# Recognizing a mixed surface on a viral exoribonuclease domain

The target, a 3'-5' exoribonuclease Rv2179c-like domain-containing protein from Kochitakasuvirus, presents a site where aromatic and aliphatic side chains lie among charged ones. A binder must cover the nonpolar patches without stranding the charges beside them. All structures and binding outcomes here are computed, and none has been checked by experiment.

Target sequence, possibly one domain of the protein: MAKQIPTELSIDLETLGTSVESVILSVAMVTSTGEKFHIAIDPSEQIAAGRKVDASTIMWWLGPGAGEPARGAMTELMAKRKYGMEDAKLEIMSFLDGVLKKNPRVRVWGNSPSFDCEMLANFLGCKPWLFFNERDVRTARMVVGRTQASTGHDALADAEAQLTDAMRFIEVADKEARK

Starting minibinder: RMSKKAKLLDLAAFLHARYGRHVDPDDVDPDDVDPDAVPDDFDRENIDPDDVDRLFRAGQKAVLELRDRLRRQ

Backbone model:
């Protein structure tokens, strides 16, 4: 059986701000071949290291914007296991290295990459993927609509829904190419 | 290897990611957009800033035409 090569990578973050330097609470990643990654990161070390926390984002978490399901999902992930800052970087890089070894040109999807991709790269201290392979899931969603995330209101479910929409968009674009 | 139409749709997703532009169907002029205007040798690594608006509008048209075709079934 031929090896499956991931062509698409979906990234979703939960954060305490919207700037490139913001505290990251969780990272979810899913590939087109089904590999999944989902960790929570301890905010304490990040704040001590100078990463930013926005009051408006805190108020979003506390209010109806996030809602009880998102708060519950985050609390549950944190209770299961929180990664320290350096351990989180190692886990994230290990997953990304595995994907990039198979496909150095993997497309990286975010909603939007100016948020997910730039913030994650800042956290890591490098951008492991090629920037010109970044893709905005909003473009895909203009064409194919939005897949409802599975229950749980968490970053992994969101990353999976993003990937589904991205892959549907690629499929219809490929069909247009054959006409 | 992708057709010019598929390349243009892919380019639209990239330009949206890179430049953060929102696609607004009411602002798209159909006469401004030519999906064949994207050169075969287009270098996504080094985009001429003077080309960004033209290429973004070309991608917008391709995206909206695909959406409209799918809605007609």
């Amino acid at each position: 059986m031929a090896k499956q090569i991931p062509t698409e990578l979906s990234i979703d973050l939960e954060t305490l701000g919207t700037s490139v330097e913001s505290v990251i609470l969780s990272v979810a990643m899913v590939t087109s071949t089904g590999e999944k990654f989902h960790i929570a990161i301890d905010p304490s070390e990040q704040i001590a290291a100078g990463r930013k926390v926005d009051a408006s984002t805190i108020m979003w978490w506390l209010g109806p914007g996030a809602g009880e399901p998102a708060r519950g999902a985050m609390t549950e992930l944190m209770a299961k296991r929180k990664y320290g800052m350096e351990d989180a970087k190692l886990e994230i890089m290990s997953f990304l290295d595995g994907v990039l070894k198979k496909n150095p040109r993997v497309r990286v999807w975010g909603n939007s990459p100016s948020f997910d991709c730039e913030m994650l790269a800042n956290f890591l201290g490098c951008k492991p993927w090629l920037f010109f392979n970044e893709r905005d899931v909003r473009t895909a969603r203009m064409v194919v609509g939005r897949t409802q995330a599975s229950t749980g209101h968490d970053a992994l479910a969101d990353a999976e829904a993003q990937l589904t929409d991205a892959m549907r968009f690629i499929e219809v674009a490929d069909k247009e190419a054959r006409k | 290897r992708m057709s010019k139409k598929a390349k243009l749709l892919d380019l639209a997703a990239f330009l949206h990611a890179r430049y953060g532009r929102h696609v607004d169907p009411d602002d798209v002029d159909p006469d401004d957009v030519d999906p064949d205007a994207v050169p075969d040798d287009f270098d996504r690594e080094n985009i001429d800033p003077d080309d960004v608006d033209r290429l973004f509008r070309a991608g917008q048209k391709a995206v909206l035409e695909l959406r409209d075709r799918l809605r007609r079934q």

The binder has 73 residues, so every residue numbered above 100 is the target's. Each step edits the incumbent, the best design so far, and is compared with it.

## The first helix and the connecting loop

Step 1 changes Arg18 to Met. For this variant, the predicted strength of binding shrinks. Arg18, in the first helix, rests against the target's Phe131, and the variant has no reliable placement. Methionine keeps a long, flexible chain but lacks the guanidinium group, which may suit an aromatic face better.

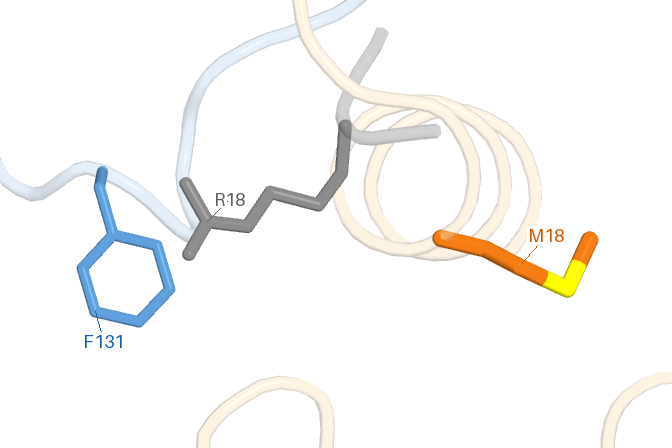
Arg18 to Met, overlaid on the incumbent's pose near Phe131, with the old side chain gray, the new one orange and target residues blue. Here and below, any dashes link polar atoms that lie close in one sampled model; the description keeps to bonds found in a majority of the models.

Step 2 makes two edits in the binder, Lys5 to Met and Glu45 to Ala, and leaves predicted binding about as it is. In the first helix, Met5 gives up the salt bridge that Lys5 makes with Glu176. In the loop, Glu45 lies against Phe132, while Ala45 meets both Phe131 and Phe132. Either neither change matters much or they offset each other. The incumbent stays.

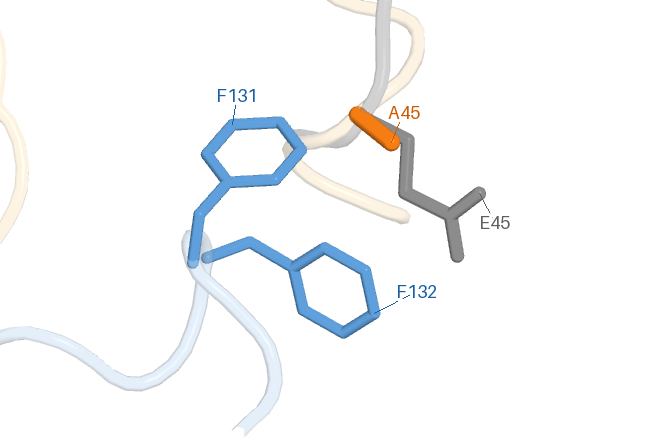
Glu45 to Ala beside the target's Phe131 and Phe132.

Step 3 changes Ala17 to Leu, which should make binding weaker. Ala17, in the first helix, nestles against Pro113 and the strand residues Glu134, Arg135 and Asp136. The leucine variant cannot be positioned with confidence, probably because a space that fits a methyl group has no room for a branched chain.

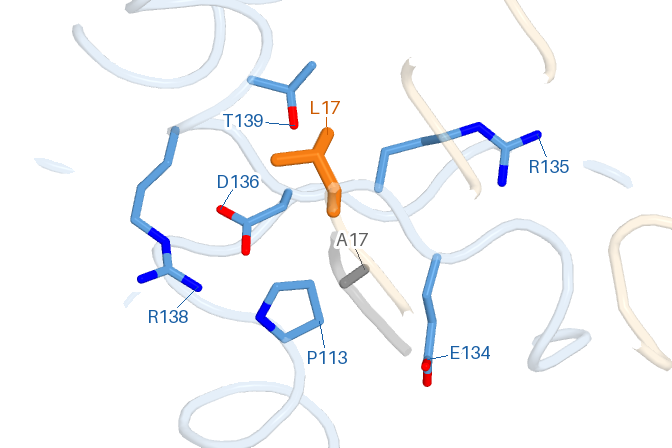
Ala17 to Leu, overlaid on the incumbent's pose near Pro113, Glu134, Arg135 and Asp136.

## Both helices against the target

Step 4 combines Ala13 to Glu with Arg67 to Ala. The computed strength of binding falls. Ala13 fits against Trp109, Arg135 and Thr139, and its backbone hydrogen-bonds to that of Asp136. Arg67, in the second helix, covers Met142 and Val143. The variant's pose is uncertain: glutamate may crowd a close approach, alanine may uncover a nonpolar patch, or both.

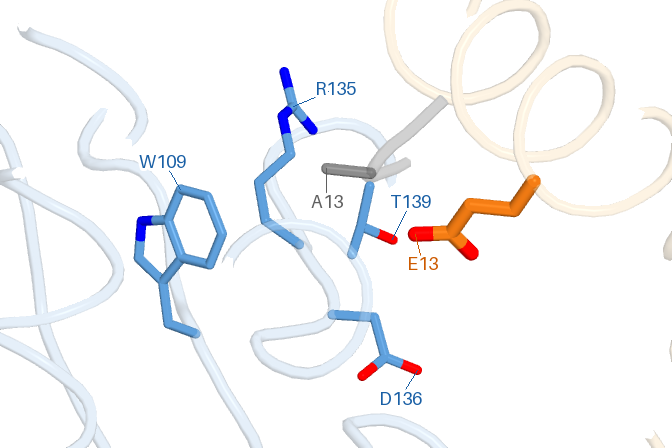
Ala13 to Glu, overlaid on the incumbent's pose near Trp109, Arg135, Asp136 and Thr139.

Step 5, Phe14 to Met with Leu66 to Tyr, weakens modelled binding to the target. Phe14 lies on Phe132 and Arg135, and Leu66 on Val143 and Val172. No dependable arrangement emerges after the edits. One removes a ring from aromatic surroundings and the other brings a large ring to a pair of valines, but their effects cannot be separated.

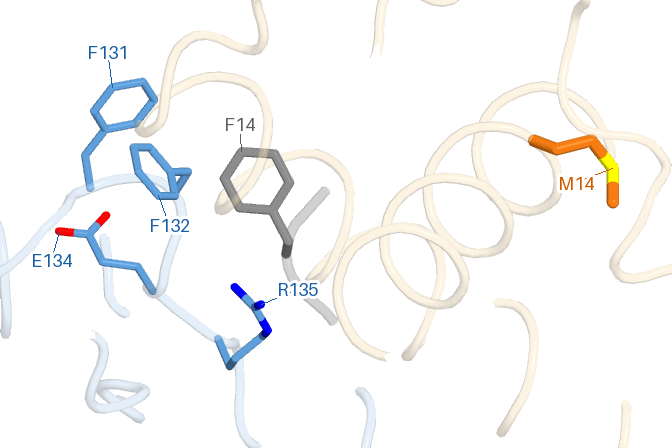
Phe14 to Met, overlaid on the incumbent's pose near Phe131, Phe132 and Arg135.

Step 6 changes Arg69 to Gly, and binding is expected to be weaker. Arg69, in the second helix, forms a salt bridge with Glu176, though it also sits near the like charge of Lys179. With glycine, the docking becomes doubtful. Any relief from repulsion seems outweighed by the lost ion pair or by glycine's tendency to loosen a helix.

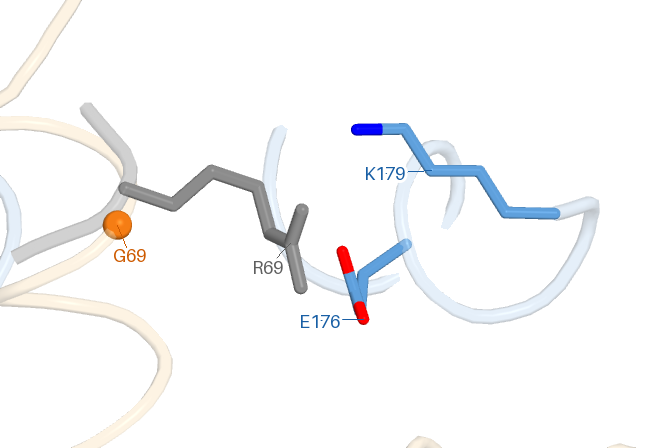
Arg69 to Gly beside the target's Glu176 and Lys179.

Step 7 changes Phe14 to Lys. For this variant, predicted binding loses strength. The ring that meets Phe132 and Arg135 is gone, and the model finds no convincing fit. Lysine would bring a positive charge near Arg135, but it also shares with the methionine of step 5 the lack of a flat aromatic face, which may be what this position needs.

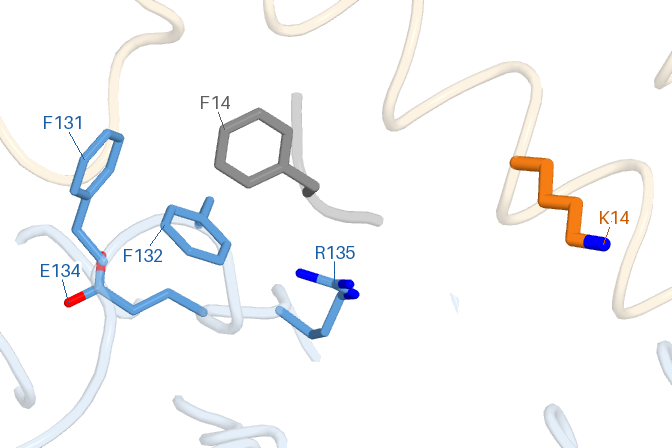
Phe14 to Lys, overlaid on the incumbent's pose near Phe131, Phe132 and Arg135.

## The margins of the interface

Step 8 pairs Ala6 to Arg with Leu64 to Asp, and weakens predicted binding. Ala6, in the first helix, only grazes Ala173 and Ala177, while Leu64, in the second, leans on Met142. The variant has no well-defined binding mode. Added bulk near the alanines or a charge against methionine could each be responsible.

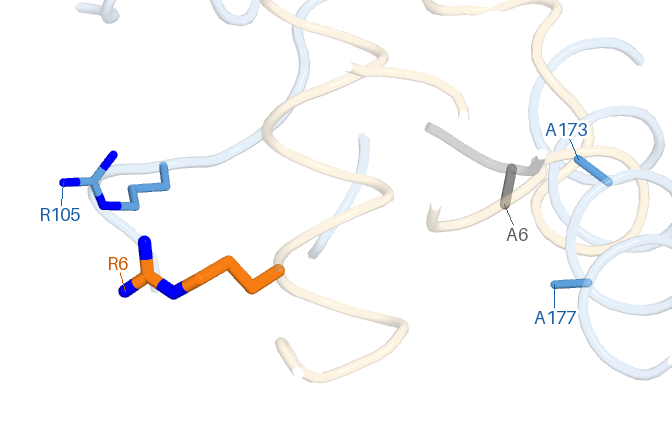
Ala6 to Arg, overlaid on the incumbent's pose near Arg105, Ala173 and Ala177.

Step 9 changes Glu45 to Trp, which should loosen binding. Glu45 touches Phe132, but the tryptophan variant cannot be placed reliably. An indole might seem a natural partner for phenylalanine, yet the tolerance of alanine in step 2 suggests that space matters more here than aromatic character.

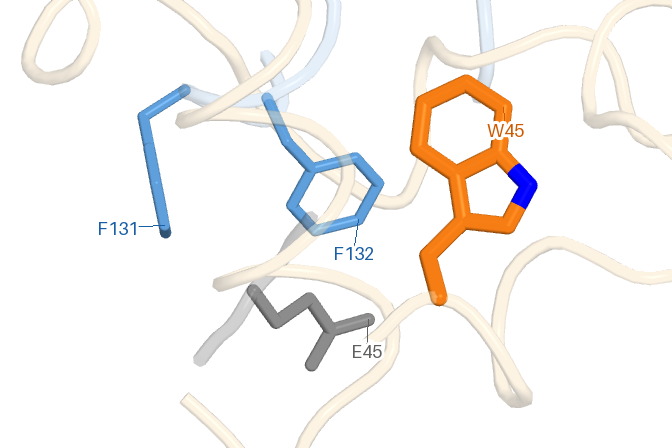
Glu45 to Trp, overlaid on the incumbent's pose near Phe131 and Phe132.

Step 10 changes Lys5 to Arg. For this variant, the predicted strength of binding grows. Lys5 forms a salt bridge with Glu176, whereas Arg5 keeps no lasting contact with the target, so the contacts do not explain the gain. Taken with step 2, it suggests that this bridge is dispensable. The Arg5 design becomes the incumbent.

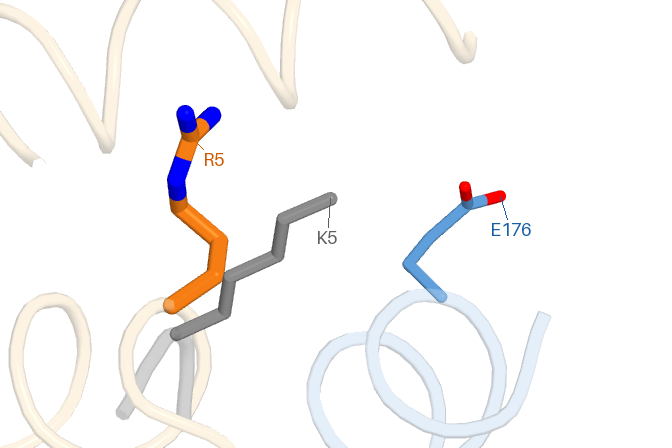
Lys5 to Arg beside the target's Glu176.

## Around the methionine and valines

Step 11, Pro25 to Glu with Leu70 to Lys, greatly weakens modelled binding. Pro25, in the loop, brushes Met142, and Leu70 sits against Val172. The variant's position on the target is unresolved. Both edits put charges beside nonpolar groups, and losing proline may also relax the loop, so neither can be singled out.

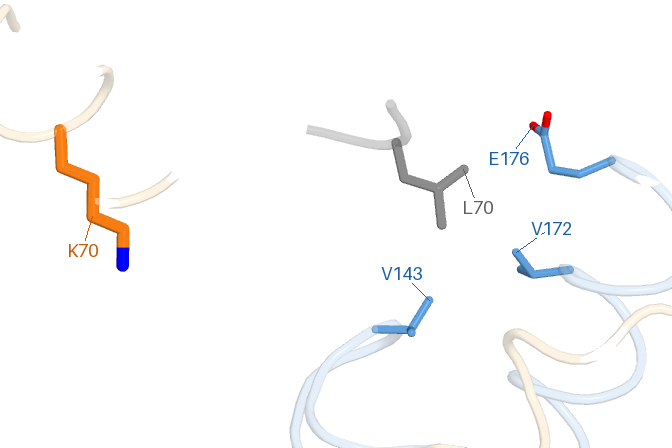
Leu70 to Lys, overlaid on the incumbent's pose near Val143, Val172 and Glu176.

Step 12 makes the edit Leu64 to Asp alone, and binding should be much weaker. Leucine offers Met142 a hydrocarbon surface, while the aspartate variant again lacks a trustworthy pose. A short carboxylate is costly to desolvate and is a poor helix former, either of which could account for the loss. This edit may be enough to explain step 8, although that does not clear Arg6.

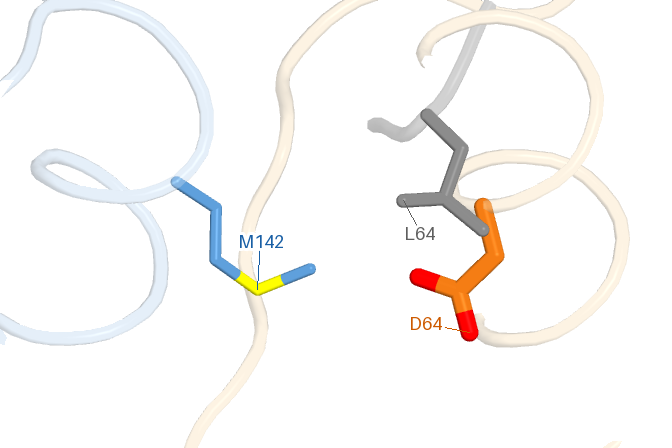
Leu64 to Asp, overlaid on the incumbent's pose near Met142.

## The loop and the target's strand

Step 13 changes Glu45 to Tyr. The computed strength of binding drops sharply. In place of the contact between Glu45 and Phe132, the model offers no secure arrangement. Tyrosine and tryptophan both fare poorly, which supports the inference that large rings do not fit here.

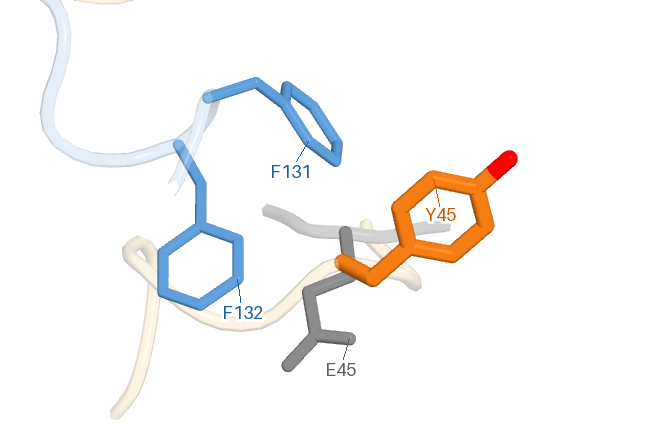
Glu45 to Tyr beside the target's Phe131 and Phe132.

Step 14, Ala13 to Ser with Arg44 to Ala, leaves predicted binding essentially unchanged. Ser13 preserves alanine's contacts with Trp109, Arg135 and Thr139 and the backbone hydrogen bond to Asp136, so a small polar group appears to fit. In the loop, Ala44 removes a positive charge near Arg135 and just reaches Phe132. The pair brings no net benefit, and neither edit is kept.

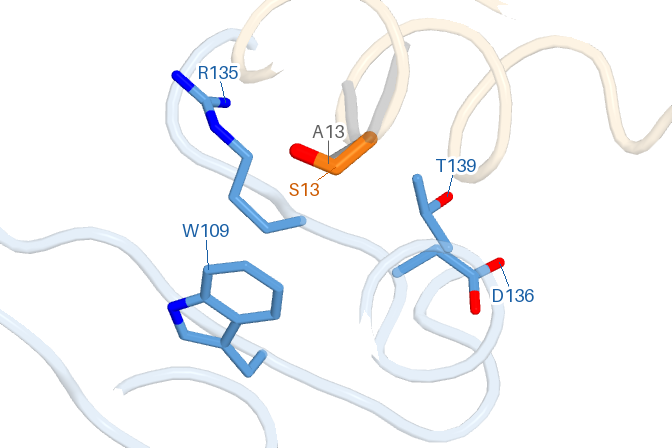
Ala13 to Ser beside the target's Trp109, Arg135, Asp136 and Thr139.

Step 15 introduces Gly20 to Tyr and Asp26 to Glu, which together should make binding much tighter. Both lie in the loop after the first helix. Tyr20, like the glycine, only skims Arg138. Asp26 has no persistent contact, but Glu26, longer by a methylene, reaches Met142. Elsewhere, the backbone of Arg21 gains a hydrogen bond to Arg138, and Leu9 now meets Phe169. The loop may be settling more closely onto the target, though neither edit can take the credit alone. Both are kept.

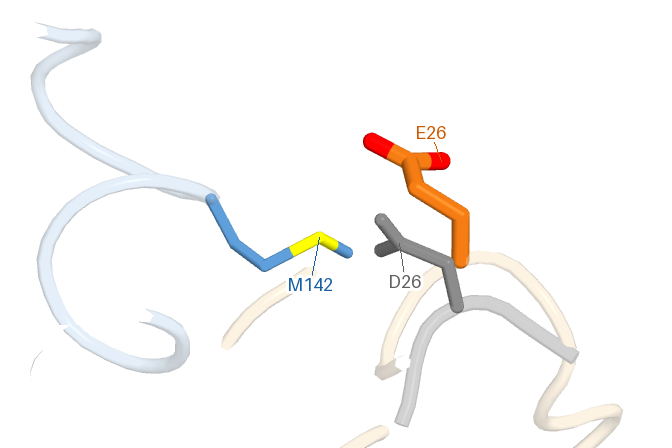
Asp26 to Glu beside the target's Met142.

## What the site asks of a binder

The best design carries Lys5 to Arg, Gly20 to Tyr and Asp26 to Glu. Its interface is modelled with confidence, and it is predicted to bind far better than the starting design.

Final sequence: RMSKRAKLLDLAAFLHARYYRHVDPEDVDPDDVDPDAVPDDFDRENIDPDDVDRLFRAGQKAVLELRDRLRRQ

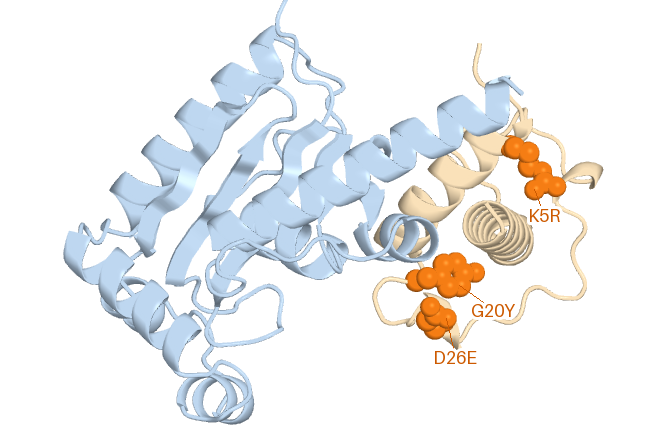
The whole final complex, with the target pale blue, the binder pale orange and the side chains that differ from the start as orange spheres.

The predictions favor a first helix that lies close to the target's strand, with alanine at 17 and alanine or serine at 13. Around these small residues, they favor aromatic Phe14 against Phe131, Phe132 and Arg135, and Arg18 against Phe131. Asp10 pairs with Arg135, and His16 hydrogen-bonds to Arg138 and Thr139, though neither is varied here.

On the second helix, Val63, Leu64, Leu66, Arg67 and Leu70 face the patch of Met142, Val143 and Val172. Hydrocarbon surface appears to suit this face, although only position 64 is tested alone. Arg69 supplies the partner for Glu176, while position 5 does better with arginine even without a salt bridge. In the loop, the predictions favor Tyr20 and Glu26 together.

They argue against bulk at 17, large rings at 45, methionine at 18, lysine at 14, aspartate at 64 and glycine at 69. The evidence against charges at 13, 25 and 70 is less direct, since it comes only from paired edits.